The target is ferredoxin.

Target sequence: MAWVITEPCVGHKYAKCVEHCPVNAIQTAEGEPQYYIDPDLCINCGSCDLACPVAAIFPEEAVPEQWLAYIALNREFFARKKGAQRRETA

Starting binder sequence: GPYRNPKEYMALRRKLKGDPEYRRVERRMRRARNRIYKALTEGAPEEEEAAEAEFARLYDEEDALENQ

Computed backbone of the complex, before any changes:
Amino acid sequence: MAWVITEPCVGHKYAKCVEHCPVNAIQTAEGEPQYYIDPDLCINCGSCDLACPVAAIFPEEAVPEQWLAYIALNREFFARKKGAQRRETA
Amino acid sequence: GPYRNPKEYMALRRKLKGDPEYRRVERRMRRARNRIYKALTEGAPEEEEAAEAEFARLYDEEDALENQ
Repeated sequence: MAWVITEPCVGHKYAKCVEHCPVNAIQTAEGEPQYYIDPDLCINCGSCDLACPVAAIFPEEAVPEQWLAYIALNREFFARKKGAQRRETA
Repeated sequence: GPYRNPKEYMALRRKLKGDPEYRRVERRMRRARNRIYKALTEGAPEEEEAAEAEFARLYDEEDALENQ
């Protein structure tokens, strides 16, 4: 089960979670409104949650109903990134 | 931050979660986050700044405990 970065991160990008992720699963890009967690790399340790000063990060099963769309948004960011990488290098 | 072996890191996390000193720091970090949220909600910028500073101090303390 992966952790998910949700709406309180939008526009703030505090980046403390990135510093604390042991597997470097948390990324963003120029023009993106927030950081995202790669569900394929996440080891479910929760360290990013504690590091987040605005409490934007939840385990998938505990994401508040109002922010359920962020589950897909985190996954889709990495799907787009991996697709772009395949076109450039493959 | 630097990559950490997943199995080793999860074992470290389990050990830290059982450590009273670490648990105290964790509780204080969560309280400081609640203070930040309350200050933002109430429009109290001086309290927001104070709570963020406390969170930052606790963040450094947590990091030191994790890496000792």

All structures here are computed models, and the binding outcomes are predictions drawn from them rather than measurements.

The first trial makes the binder mutation E26→Y, which is predicted to weaken binding. E26, in the second helix, rests against the target's L50. An aromatic ring might seem a good partner for leucine, but the variant cannot be placed reliably on the target, and the starting design stays.

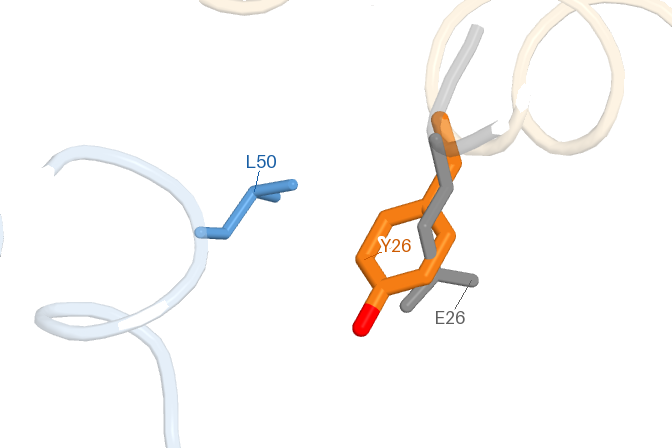
E26→Y beside the target's L50, with the old side chain in gray, the new one in orange and target residues in blue. Throughout, dashed lines are the polar contacts of just the one model drawn; the description keeps to bonds found in a majority of the models.

The next trial pairs E26→Y with F55→Y, and predicted affinity again decreases. F55, in the binder's third helix, lies against the target's A51 and P53, a nonpolar setting for an added hydroxyl. The modeled pose is uncertain, however, and E26→Y alone already lowers computed binding, so the effect of F55→Y is unclear.

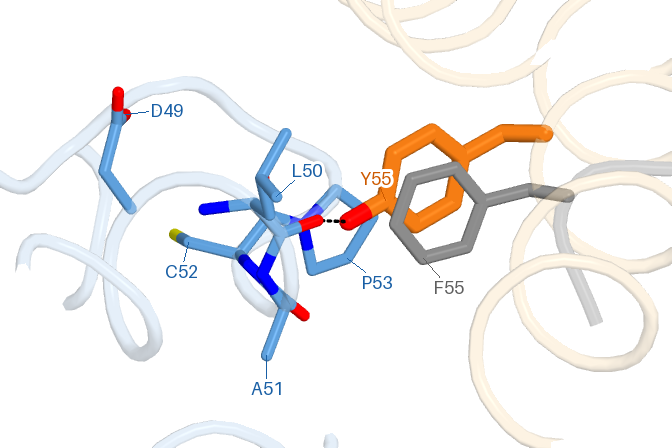
F55→Y with target residues D49 through P53.

With Y3→E, P6→Q and M29→L together, computed binding goes down sharply. The original residues each meet a hydrophobic target side chain: Y3 meets V23, P6 meets I43 and M29 meets L50. Polar replacements at positions 3 and 6 may suit those partners poorly, but no dependable pose emerges and no single mutation can be blamed.

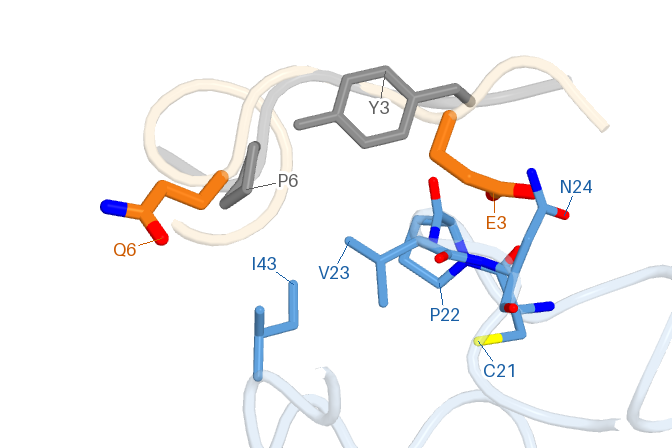
P6→Q and Y3→E laid onto the earlier design's pose, near the target's P22, V23 and I43.

The combination M10→L, R13→Q and R33→Q is predicted to strengthen binding. In the first helix, L10 keeps methionine's contacts with the target's I43 and C45, while Q13 only grazes the target's S47, to which arginine was hydrogen-bonded. In the second helix, Q33 gives up a salt bridge to the target's D49 and contact with P53. It keeps the hydrogen bonds to the backbone of D49 and C52, adds one to that of L50, and still touches A55. The binder's I36 now reaches P53. A compact amide may fit these backbone groups better than arginine does, though the credit belongs to the whole set, which is carried forward.

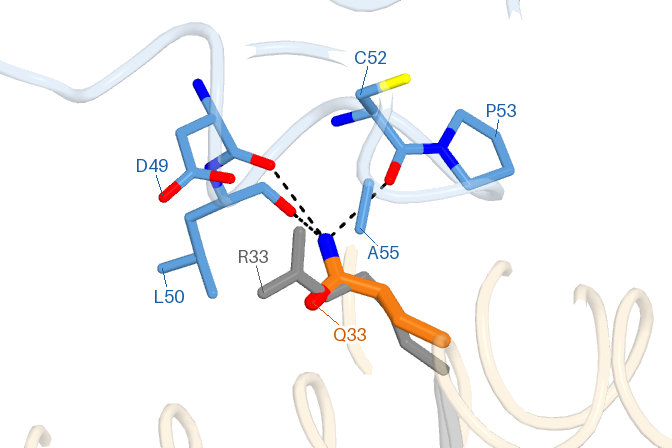
R33→Q with the target's D49, L50, C52, P53 and A55.

Predicted affinity falls steeply when R4→K, M29→A and Y59→K are added. In the best design so far, R4 brushes the target's P22 and M29 touches L50. Y59, in the third helix, lies against the target's K16, H20 and A51 and hydrogen-bonds to E19 and H20. Alanine has less reach than methionine, and lysine lacks tyrosine's flat ring. Either loss could matter, but the variant's placement is too uncertain to tell.

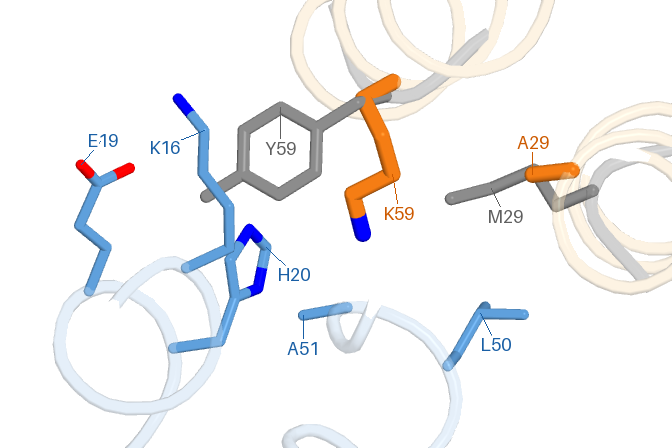
Y59→K and M29→A laid onto the earlier design's pose, with the target's K16, E19, H20, L50 and A51.

On its own, Y9→K is predicted to be very harmful. From the first helix, Y9 covers the target's P22, C45 and S47 and forms a hydrogen bond with S47. The lysine variant has no trustworthy pose. A plausible inference is that a flexible, charged side chain is a poor cover for the largely nonpolar surface of P22 and C45.

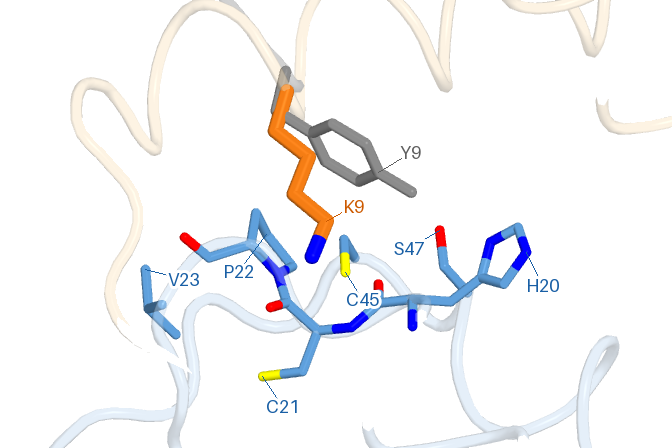
Y9→K laid onto the earlier design's pose, near the target's P22, C45 and S47.

Computed binding goes up in the trial of Y22→W and E52→F. In the binder's second helix, Y22 only skims the target's L50, whereas the larger tryptophan settles against it. In the third helix, E52 trades a hydrogen bond to the target's Y14 for a phenyl ring that contacts both Y14 and P53. Both mutations plausibly bury more nonpolar surface, although their contributions cannot be separated. Both join the best design so far.

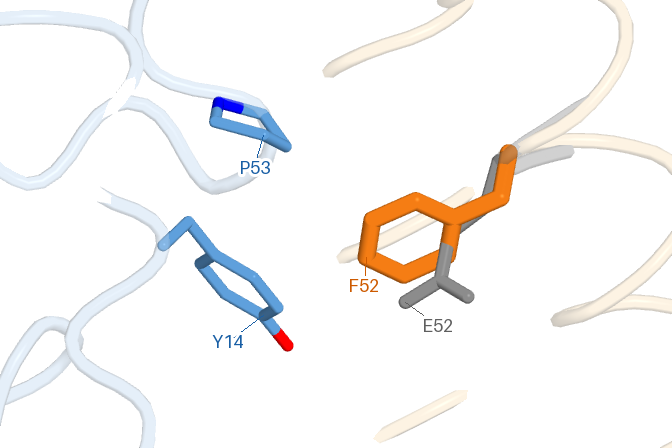
E52→F with the target's Y14 and P53.

Together, Y9→S and E62→R are predicted to weaken binding greatly. Serine retains a hydroxyl but offers little to replace the ring over the target's P22 and C45. E62 has only marginal contact with the target's H20 and L50. Position 9 is the more obvious suspect, but the model finds no convincing arrangement, and the charge reversal at position 62 may also contribute.

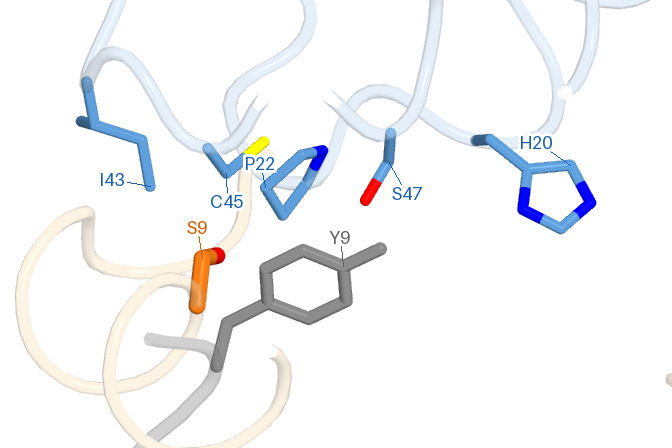
Y9→S laid onto the earlier design's pose, near the target's P22, C45 and S47.

F55→Y, now tried alone, brings a large decrease in predicted affinity. Phenylalanine nestles against the target's A51, C52 and P53. Tyrosine hydrogen-bonds to the backbone of L50 and A51, but of the earlier packing only that with P53 remains. Farther away, the binder's G1 loses a backbone hydrogen bond with the target's V18, and P6 loses contact with I43. Accommodating the hydroxyl may shift the binder, costing more than the new hydrogen bonds return.

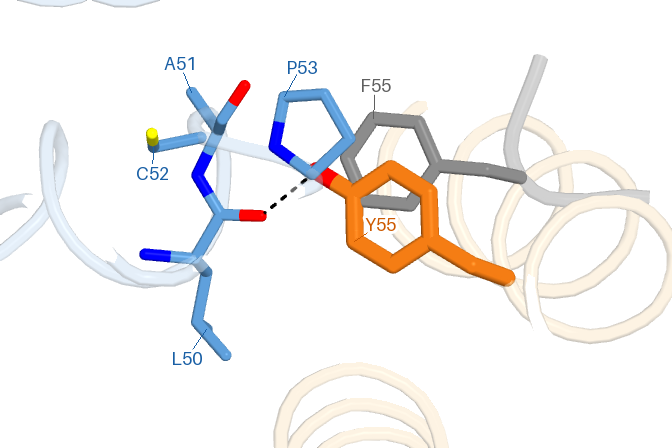
F55→Y with target residues L50 through P53.

The pair Y3→R and E26→R also sends computed binding far down. In the binder's opening loop, R3 has no lasting contact where tyrosine lay against the target's V23, while R26 still touches L50. The binder's Y37 gains contact with the target's V54, but G1 loses its hydrogen bond to V18, F55 its contact with C52, and Y59 its hydrogen bond to E19. These scattered changes suggest a shifted fit, which either arginine could cause.

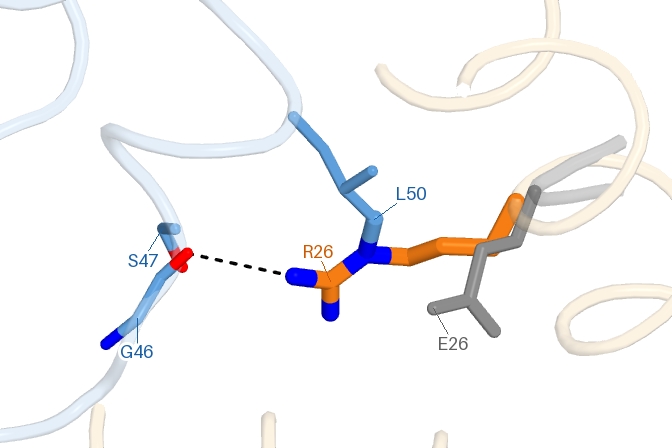
E26→R with the target's G46, S47 and L50.

R30→L is predicted to be highly harmful. R30, in the second helix, forms a salt bridge with the target's D49 and also leans on L50. Leucine could in principle supply the nonpolar contact, but it cannot pair with a carboxylate. The variant has no reliable pose, so the importance of the salt bridge is an inference, albeit a natural one.

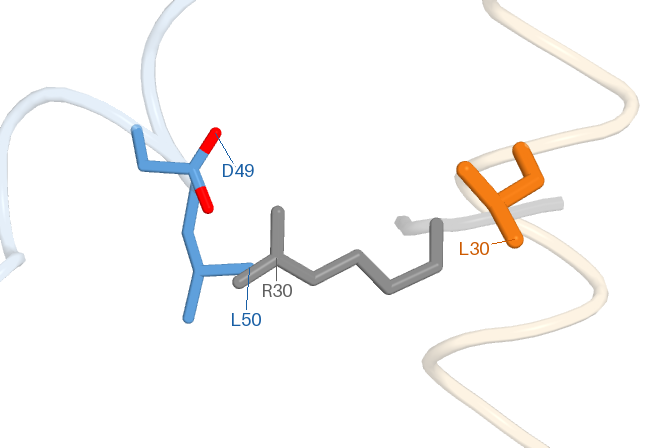
R30→L with the target's D49 and L50.

Predicted affinity decreases with Y3→M and E66→T. Methionine preserves the contact with the target's V23, and threonine loses only a faint one with H20. Elsewhere, the binder's Y9 gains a hydrogen bond to the backbone of the target's H20, while F55 slips off C52. These modest changes do not clearly explain the result.

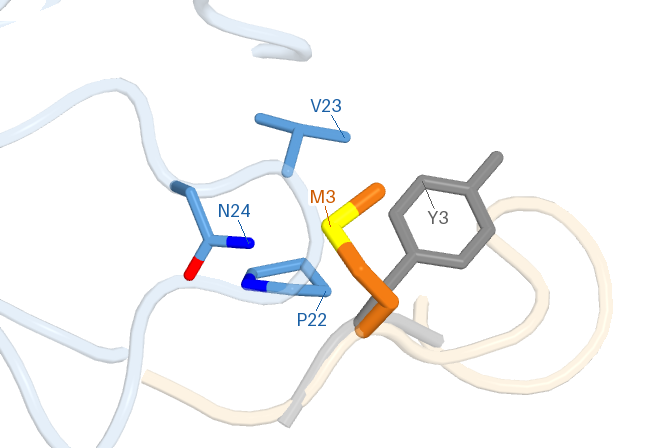
Y3→M with the target's P22, V23 and N24.

E26→Y returns in a trial on the best design so far, and this time is predicted to weaken binding severely. Tyrosine touches the target's L50 just as glutamate does, so the contacts offer no explanation. Tyrosine and arginine at this position have both accompanied lower computed binding, which may reflect a preference for a smaller or acidic side chain.

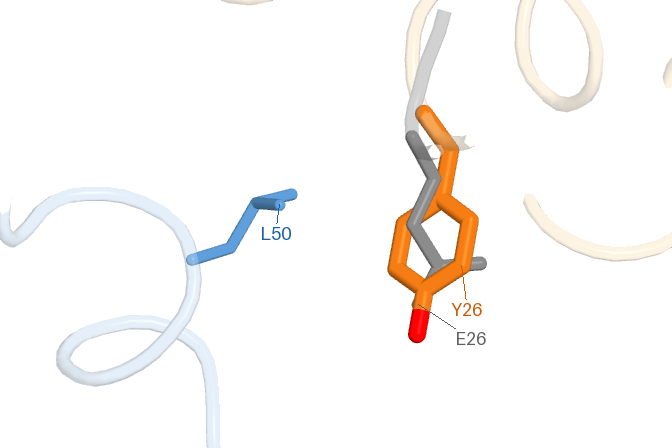
E26→Y beside the target's L50.

With Y3→K, R4→Y and R30→S, computed binding drops a long way. Beforehand, Y3 touches the target's V23, R4 lies against P22 and shares a backbone hydrogen bond with it, and R30 pairs with D49. The variant cannot be positioned with any certainty. Serine, like leucine, removes the charge at position 30, but the loop mutations may share responsibility.

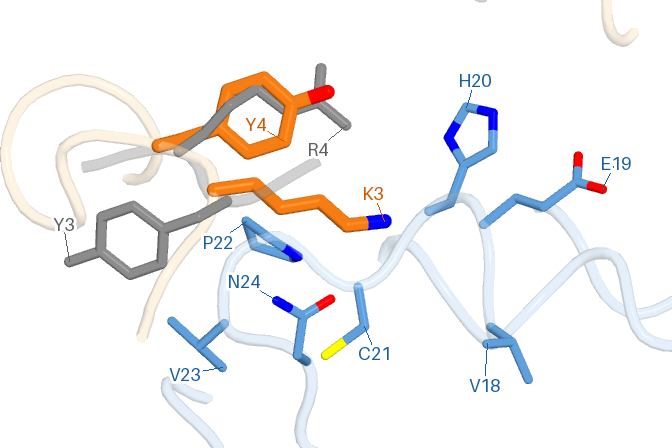
Y3→K and R4→Y with target residues V18 through N24.

The single mutation Y9→V is predicted to be helpful. Valine keeps the contacts with the target's P22 and C45 and gives up S47, hydrogen bond included. The binder's Y37 gains contact with the target's V54, while L10 leaves I43 and Y59 loses its hydrogen bond to E19. Set beside the lysine and serine variants, this suggests that position 9 needs nonpolar cover for P22 and C45 more than a ring or a hydroxyl. V9 is carried forward.

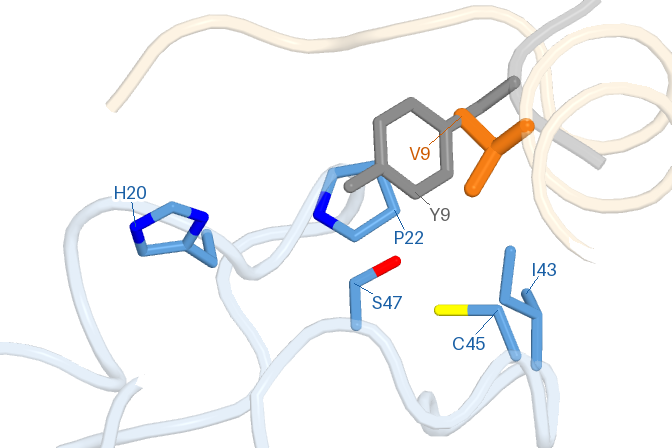
Y9→V with the target's P22, C45 and S47.

G1→H combined with Q33→M causes a steep fall in predicted affinity. At this stage, G1 uses its backbone to hydrogen-bond to the target's N24. Q33 bonds to the backbone of the target's D49, L50 and C52 and touches P53 and A55. Methionine cannot replace the amide's hydrogen bonds, a likely cost, but the pose is doubtful and a role for histidine cannot be excluded.

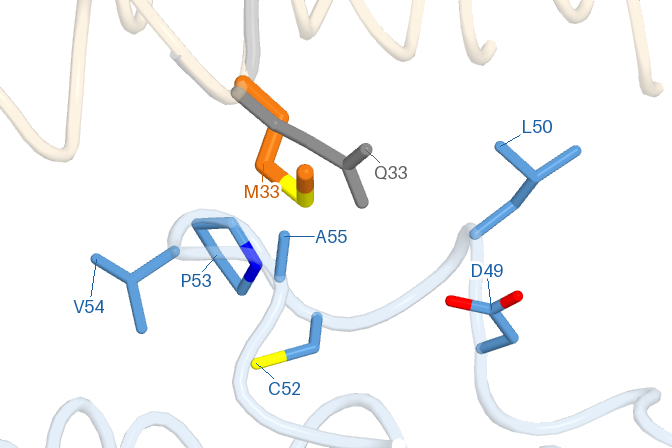
Q33→M laid onto the earlier design's pose, with the target's D49, L50, C52, P53 and A55.

The best design overall carries Y9→V, M10→L, R13→Q, Y22→W, R33→Q and E52→F. Its interface is modeled with confidence, and it is predicted to bind far more strongly than the starting design.

Final binder sequence: GPYRNPKEVLALQRKLKGDPEWRRVERRMRRAQNRIYKALTEGAPEEEEAAFAEFARLYDEEDALENQ

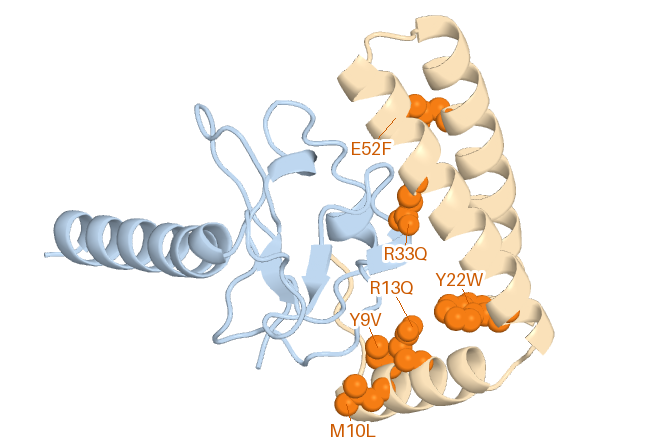
The final complex, with the target in pale blue, the binder in pale orange and the side chains that differ from the start as orange spheres.

For this target, the predictions favor nonpolar cover combined with a few well-placed polar groups. The target's P22, I43 and C45 take compact hydrophobic residues, supplied by the binder's P6, V9 and L10, with Q13 hydrogen-bonding to S47 nearby. The target's L50 is surrounded by W22, E26, M29 and R30. Its A51, P53 and Y14 suit the phenyl rings at binder positions 55 and 52, with I36 also against P53, while the binder's Y59 lies across K16 and H20. The favored polar anchors are arginine at position 30, facing the target's D49, and glutamine at position 33, facing the backbone from D49 to C52.

The predictions argue most directly against lysine at binder position 9, tyrosine at 26 or 55, and leucine at 30. Less certainly, because other mutations came with them, they discourage serine at 9 or 30, arginine at 26, methionine at 33, and replacing Y3, M29 or Y59. As Y9→V and F55→Y suggest, a close nonpolar fit can count for more here than an extra hydrogen bond.